# Replacements in a minibinder against a DUF4268 domain

The binder covered a largely charged surface on a DUF4268 domain-containing protein from Verrucomicrobiota, spanning strands, loops and the start of a helix. It had 86 residues and met the target mainly through its second helix. All structures and binding effects here are model predictions, not experimental findings.

Target sequence: MKKVFPLVSERHKPARLVEQIKGEVKKYLKRERNKSLPDDHDYWGFNCRLGQESGSAKVCHEKEIGKSLDHALAEGWKAIYLEILVEPRKRRSK

Starting binder: DEDMSDEEIERYLRRLIREFARDLEREYRRRGGISREEVDRIMNQYLDEFYDILDEGVRDERRRERFLEAFRREMERAIREFFRRR

Predicted complex (target, then binder):
């Protein structure tokens, strides 16, 4: 997904919007993880970027999205660009 | 099932940074250049690998955060050095 989420709304406070975004991301990641993998792959990986705008977004690991959204709230961001691109991955041999 | 020592984690970190730098170089040679999207994709792969190591070997949240910060710093340094040579 590539999506801009507003943090300013007439209906909801920014903190409520951040919690809604967290829920939407959790559902999206769960749905994508449950999809059938292509042959020769072991799991679904996620390439995430997060920022105020698409042009300034930086690499964000999927486990860091929640903290990054809390940071955006604390910093008073007016919107969040979140990019989550799914790719099949192979585990490294141990 | 004991926590990994700092030395063990640092060895994995150094290994992953070397491999990350090599992957940047290999992708550059393969395509005659490298896009921001490709650098970000490779960074995400190595973050995923390092998270796996920390999840298995580091229970303390503050130690985990310290090593993650160090790993990000080292990847960023590798990226700066890679592009400085170009």
């Amino acid at each position: 997904m590539k999506k801009v989420f507003p943090l300013v709304s007439e209906r909801h406070k920014p903190a409520r919007l951040v919690e809604q975004i967290k829920g939407e991301v959790k559902k999206y990641l769960k749905r994508e993880r449950n999809k059938s993998l292509p042959d020769d792959h072991d799991y679904w990986g996620f390439n995430c970027r997060l920022g105020q705008e698409s042009g300034s977004a930086k690499v964000c690991h999927e486990k860091e999205i929640g903290k990054s959204l809390d940071h955006a709230l604390a910093e008073g961001w007016k919107a969040i660009y979140l990019e989550i691109l799914v790719e099949p991955r192979k585990r490294r041999s141990k | 099932d004991e926590d990994m020592s700092d030395e063990e984690i640092e060895r994995y970190l150094r290994r992953l940074i070397r491999e990350f730098a090599r992957d940047l170089e290999r992708e550059y040679r393969r395509r005659g250049g490298i896009s921001r999207e490709e650098v970000d994709r490779i960074m995400n792969q190595y973050l995923d690998e390092f998270y796996d190591i920390l999840d298995e070997g580091v229970r303390d949240e503050r130690r985990r955060e310290r090593f993650l910060e160090a790993f990000r710093r080292e990847m960023e340094r590798a990226i700066r050095e890679f592009f400085r040579r170009r």

Each design was made from and compared with the baseline, the best design up to that point. Replaced residues always belong to the binder.

## Aspartate 23 to glutamate, glutamate 65 to lysine

Asp23, on the first helix, had no steady target contact; Glu65, on the third, formed a salt bridge with target Lys67. The pair was computed to be about neutral and was not kept. Glu23 reached target Arg92 while Lys65 lost its partner, so one new salt bridge may have offset the losses, which included Asp40's bridge to target Arg49.

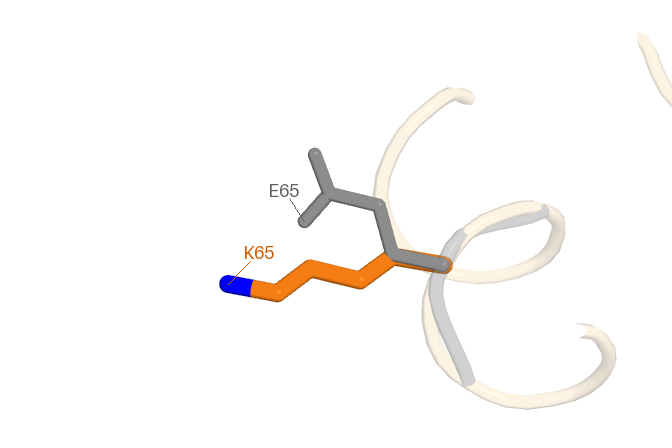
Glutamate 65 to lysine, with the old binder overlaid on the new pose, old side chain gray and new orange; no target residue (otherwise blue) is near enough to draw. Throughout, dashed lines are the polar contacts of just the one model drawn; the text goes by what most predictions agree on, which may be fewer bonds.

## Arginine 36 to phenylalanine, asparagine 44 to aspartate

On the second helix, Arg36 lay near the like-charged target Arg49, and Asn44 packed against target Asn47. Together, the replacements were computed to be unfavorable. The binder could not be placed reliably, leaving the cause open.

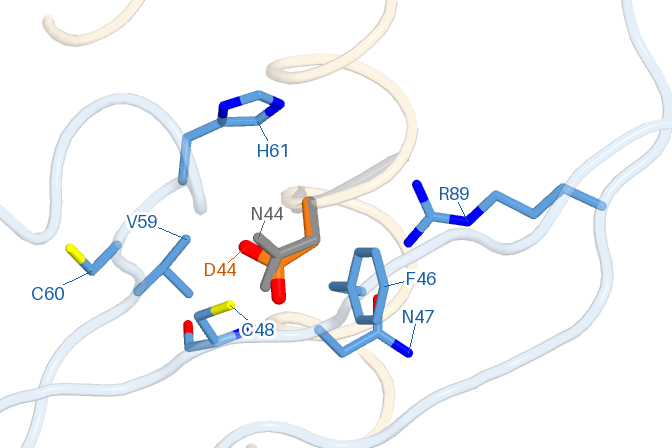
Asparagine 44 to aspartate, overlaid on the earlier pose, near target Phe46, Asn47 and Arg89.

## Aspartate 48 to tryptophan, tyrosine 51 to asparagine

Both sat mid-interface on the second helix. Asp48 hydrogen-bonded to target Tyr43 and His61 and paired with Arg89, despite the nearby negative Glu62. Tyr51 lay against target His61, Lys63 and Glu64, hydrogen-bonding to the last. This design was computed to be strongly unfavorable. Its pose was uncertain, plausibly because tryptophan disrupted a polar network while asparagine offered less packing surface.

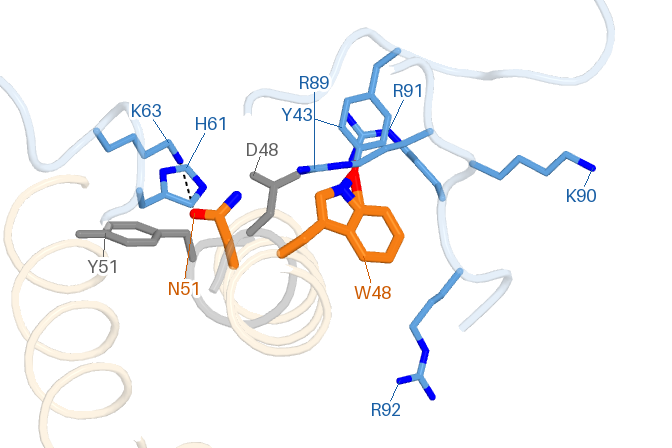
Aspartate 48 to tryptophan and tyrosine 51 to asparagine, with target Tyr43, His61, Lys63 and Arg89.

## Leucine 47 to phenylalanine, arginine 72 to glutamate

Leu47, on the second helix, only grazed target Val59 and His61; Arg72, on the third, formed a salt bridge with target Glu64. The computed effect was strongly unfavorable, with no dependable pose. Crowding by the ring or repulsion from target Glu64 could have contributed.

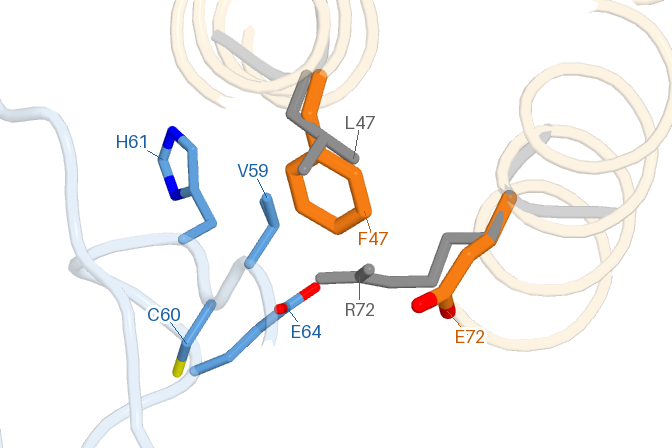
Leucine 47 to phenylalanine and arginine 72 to glutamate, overlaid on the earlier pose, near target Val59, His61 and Glu64.

## Aspartate 40 to leucine, leucine 47 to tyrosine

Asp40, on the second helix, paired with target Arg49 and packed against Val59, which Leu47 also brushed. This combination was computed to be highly unfavorable. No reliable complex emerged; the lost charge and the bulkier ring were both possible causes.

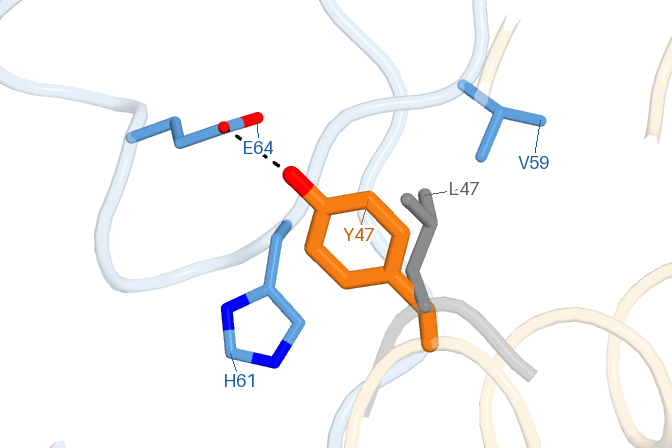
Leucine 47 to tyrosine, with target Val59, His61 and Glu64.

## Asparagine 44 to serine

Asn44 rested against Asn47 on a target strand. The replacement was computed to be favorable and entered the baseline. Ser44 kept that contact, and binder Arg41 gained a salt bridge to target Glu87. The smaller side chain may have let the helix settle better against the strands.

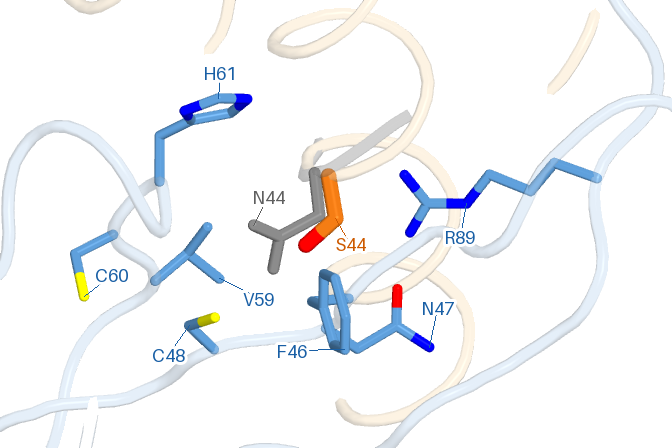
Asparagine 44 to serine, with target Phe46, Asn47 and Arg89.

## Tyrosine 46 to aspartate

Tyr46, on the second helix, packed against and hydrogen-bonded to Arg92 in a target loop. Computed to be neutral, the replacement was set aside. Asp46 formed a salt bridge with the same arginine, suggesting that charge could substitute for the ring's contacts.

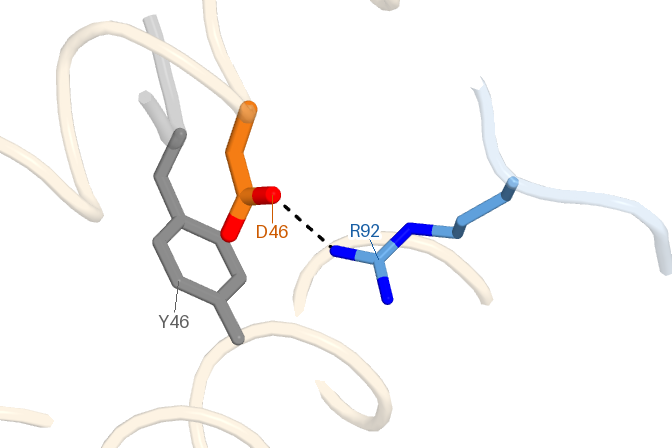
Tyrosine 46 to aspartate, beside target Arg92.

## Aspartate 48 to asparagine, glutamate 61 to methionine

Asp48 linked target Tyr43, His61 and Arg89, while Glu61, on the third helix, paired with target Lys67. Removing both charges was computed to be unfavorable. Asn48 kept only the hydrogen bond to target His61, and Met61 found no lasting partner. The lost salt bridges probably mattered, though their shares could not be separated.

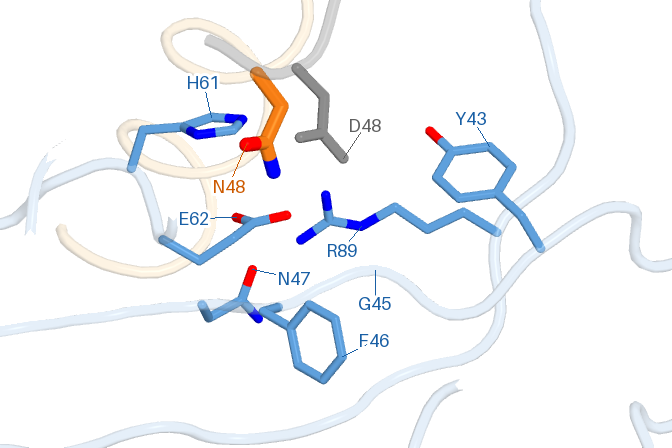
Aspartate 48 to asparagine, with target Tyr43, His61, Glu62 and Arg89.

## Aspartate 40 to methionine, tyrosine 51 to glutamate

Asp40 contacted target Arg49 and Val59, and Tyr51 covered target His61, Lys63 and Glu64. The design was computed to be markedly unfavorable and lacked a trustworthy pose. Methionine could not form a salt bridge, and glutamate may have been repelled by target Glu64.

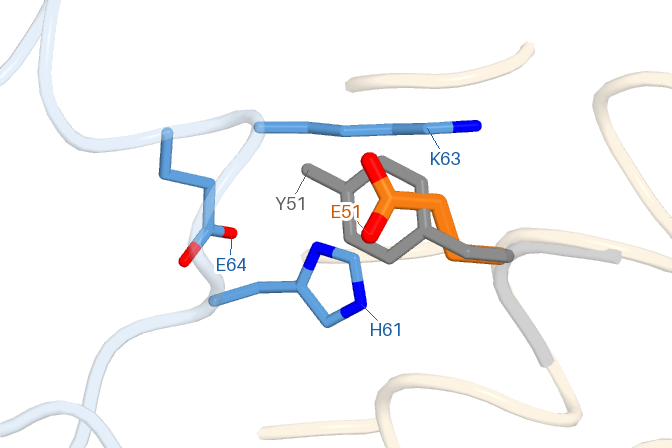
Tyrosine 51 to glutamate, overlaid on the earlier pose, near target His61, Lys63 and Glu64.

## Tyrosine 46 to histidine, leucine 47 to valine

In this baseline, Tyr46 engaged target Arg92 and Leu47 packed against target His61. A strongly unfavorable effect was computed, and the binder's placement was uncertain. Valine is shorter than leucine and less suited to helices, which may have mattered, but neither replacement was tested alone.

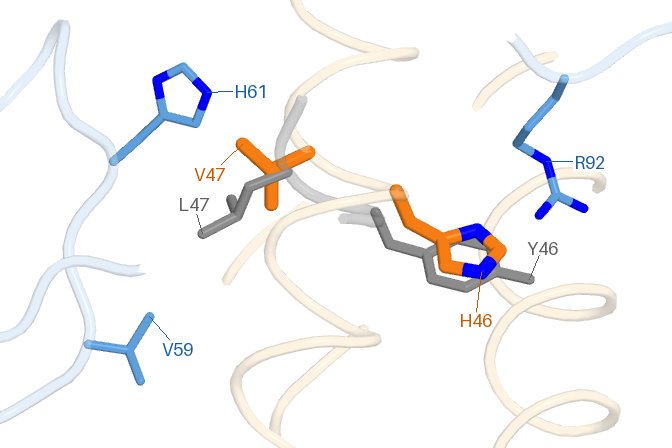
Tyrosine 46 to histidine and leucine 47 to valine, with target Val59, His61 and Arg92.

## Arginine 41 to histidine, arginine 72 to isoleucine

Arg41, on the second helix, packed and paired with target Glu87. Arg72 bridged to target Glu64 and hydrogen-bonded to the backbone of Val59. The pair was computed to make little difference, so the baseline stood. His41 hydrogen-bonded to target Glu87 and Ile72 packed against Val59, apparently compensating for the salt bridges.

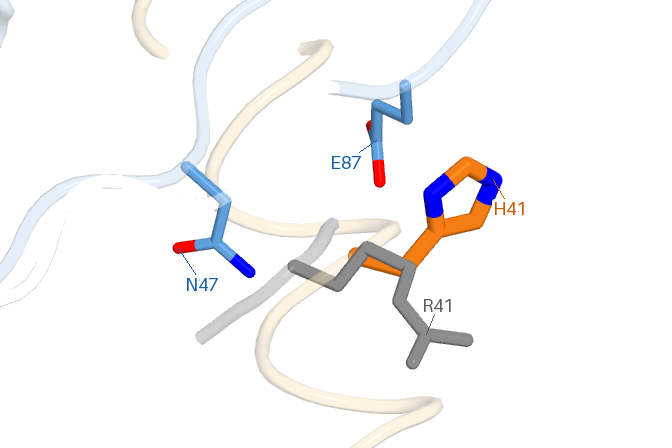
Arginine 41 to histidine, with target Asn47 and Glu87.

## Tyrosine 46 to glutamate

Tyr46 offered packing and a hydrogen bond to target Arg92. The computed result was neutral, and tyrosine stayed. Like aspartate, Glu46 formed a salt bridge there, seemingly an even exchange.

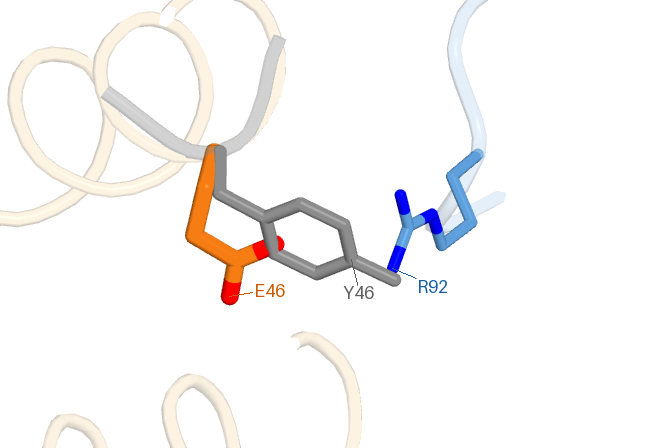
Tyrosine 46 to glutamate, beside target Arg92.

## Tyrosine 51 to leucine

Tyr51 spanned target His61, Lys63 and Glu64. Leucine was computed to be about equivalent and was not adopted. It touched only target His61, suggesting that tyrosine's wider contacts were dispensable when that packing remained.

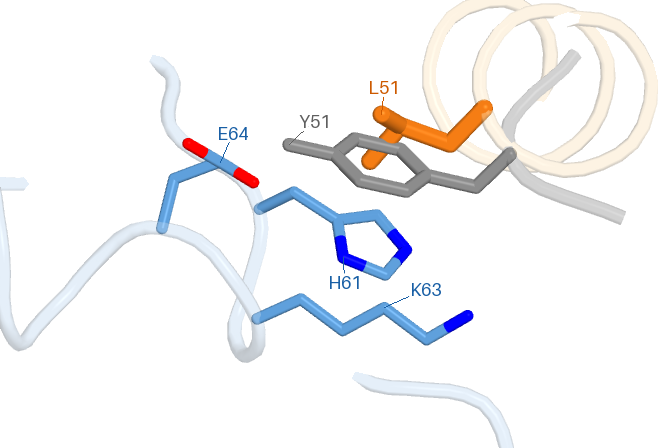
Tyrosine 51 to leucine, with target His61, Lys63 and Glu64.

## Tyrosine 51 to histidine, leucine 68 to isoleucine

Tyr51 hydrogen-bonded to target Glu64 and packed against it, His61 and Lys63; Leu68, on the third helix, made no consistent contact. The pair was computed to be favorable, and both joined the baseline. His51 preserved tyrosine's contacts with a smaller ring, and Ile68 packed against target Glu64. Binder Ser44 gained hydrogen bonds to target Arg89 and the Phe46 backbone, but these had also appeared in neutral designs. Closer packing around target Glu64 may have helped, though neither replacement could be credited alone.

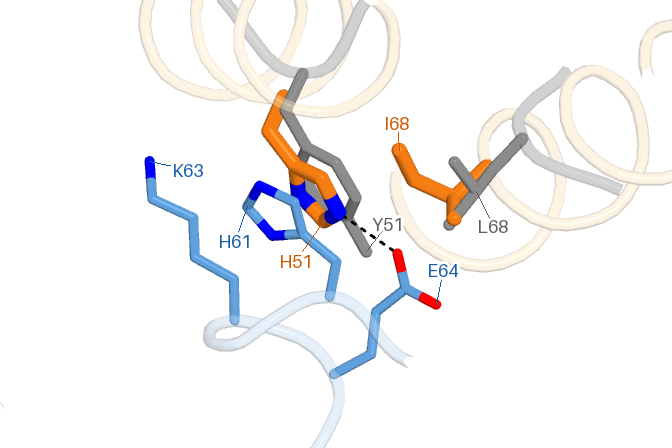
Tyrosine 51 to histidine and leucine 68 to isoleucine, with target His61, Lys63 and Glu64.

## Arginine 72 to aspartate

Arg72 reached target Glu64 and the Val59 backbone. Reversing its charge was computed to be neutral, leaving the baseline unchanged. Asp72 made no steady contact, so arginine's interactions apparently contributed little. This also made the ring at 47 the likelier problem in the earlier design containing Glu72.

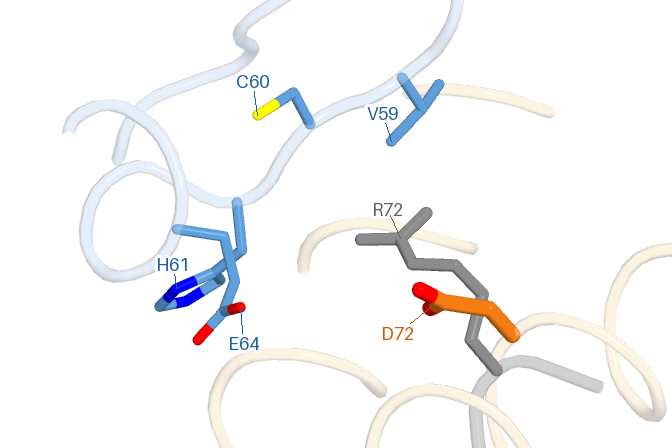
Arginine 72 to aspartate, with target Val59, His61 and Glu64.

## Glutamine 45 to arginine, arginine 72 to histidine

Gln45, on the second helix, packed against target Arg89, while Arg72 still contacted target Glu64 and Val59. This design was computed to be strongly favorable and became the baseline. Arg45 kept the packing, His72 packed against and hydrogen-bonded to target Glu64, and binder Ser44 added a hydrogen bond to target Asn47. Binder Arg41 and Asp52 lost salt bridges. These contacts did not readily explain so large a gain or show which replacement supplied it.

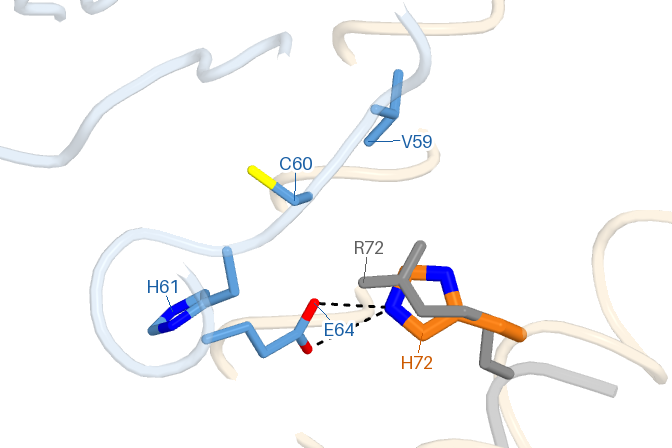
Arginine 72 to histidine, with target Val59, His61 and Glu64.

## The resulting binder

The best design carried Ser44, Arg45, His51, Ile68 and His72. It had a confidently modelled interface and was computed to be far more favorable than the start.

Final binder: DEDMSDEEIERYLRRLIREFARDLEREYRRRGGISREEVDRIMSRYLDEFHDILDEGVRDERRRERFIEAFHREMERAIREFFRRR

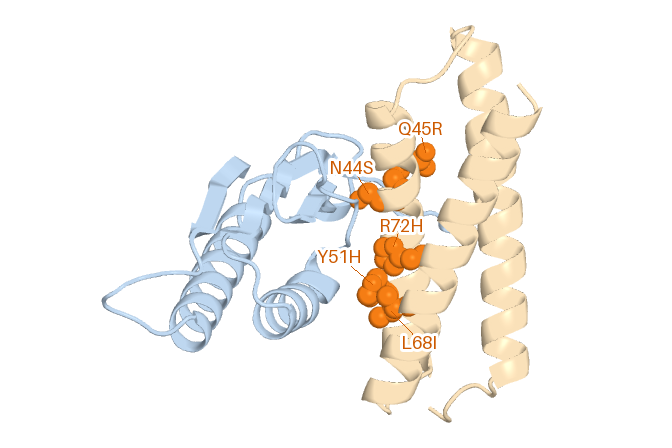
The final complex, with the target pale blue, the binder pale orange and replaced side chains as orange spheres.

## What the predictions favored on this target

The predictions favored a polar center on the binder's second helix: a small serine at 44 against target Phe46, Asn47 and Arg89, and aspartate at 48 linking target Tyr43, His61 and Arg89. Acidic binder residues at 19, 40, 55 and 65 met target Arg92, Arg49, Lys63 and Lys67, respectively. Hydrophobic packing came from binder Met43 on target Val59 and Leu47 on target His61.

Around target Glu64, the favored arrangement was histidines at 51 and 72 with isoleucine at 68, accompanied by Arg45 against target Arg89; all four arrived in pairs. Position 46 accepted tyrosine or either acid, 51 tolerated leucine, and 72 needed no positive charge.

The predictions argued against replacing Leu47 with an aromatic residue or valine, removing the charge at 40 or 48, and placing asparagine or glutamate at 51. Each of these warnings rested on paired replacements, so individual blame remained uncertain.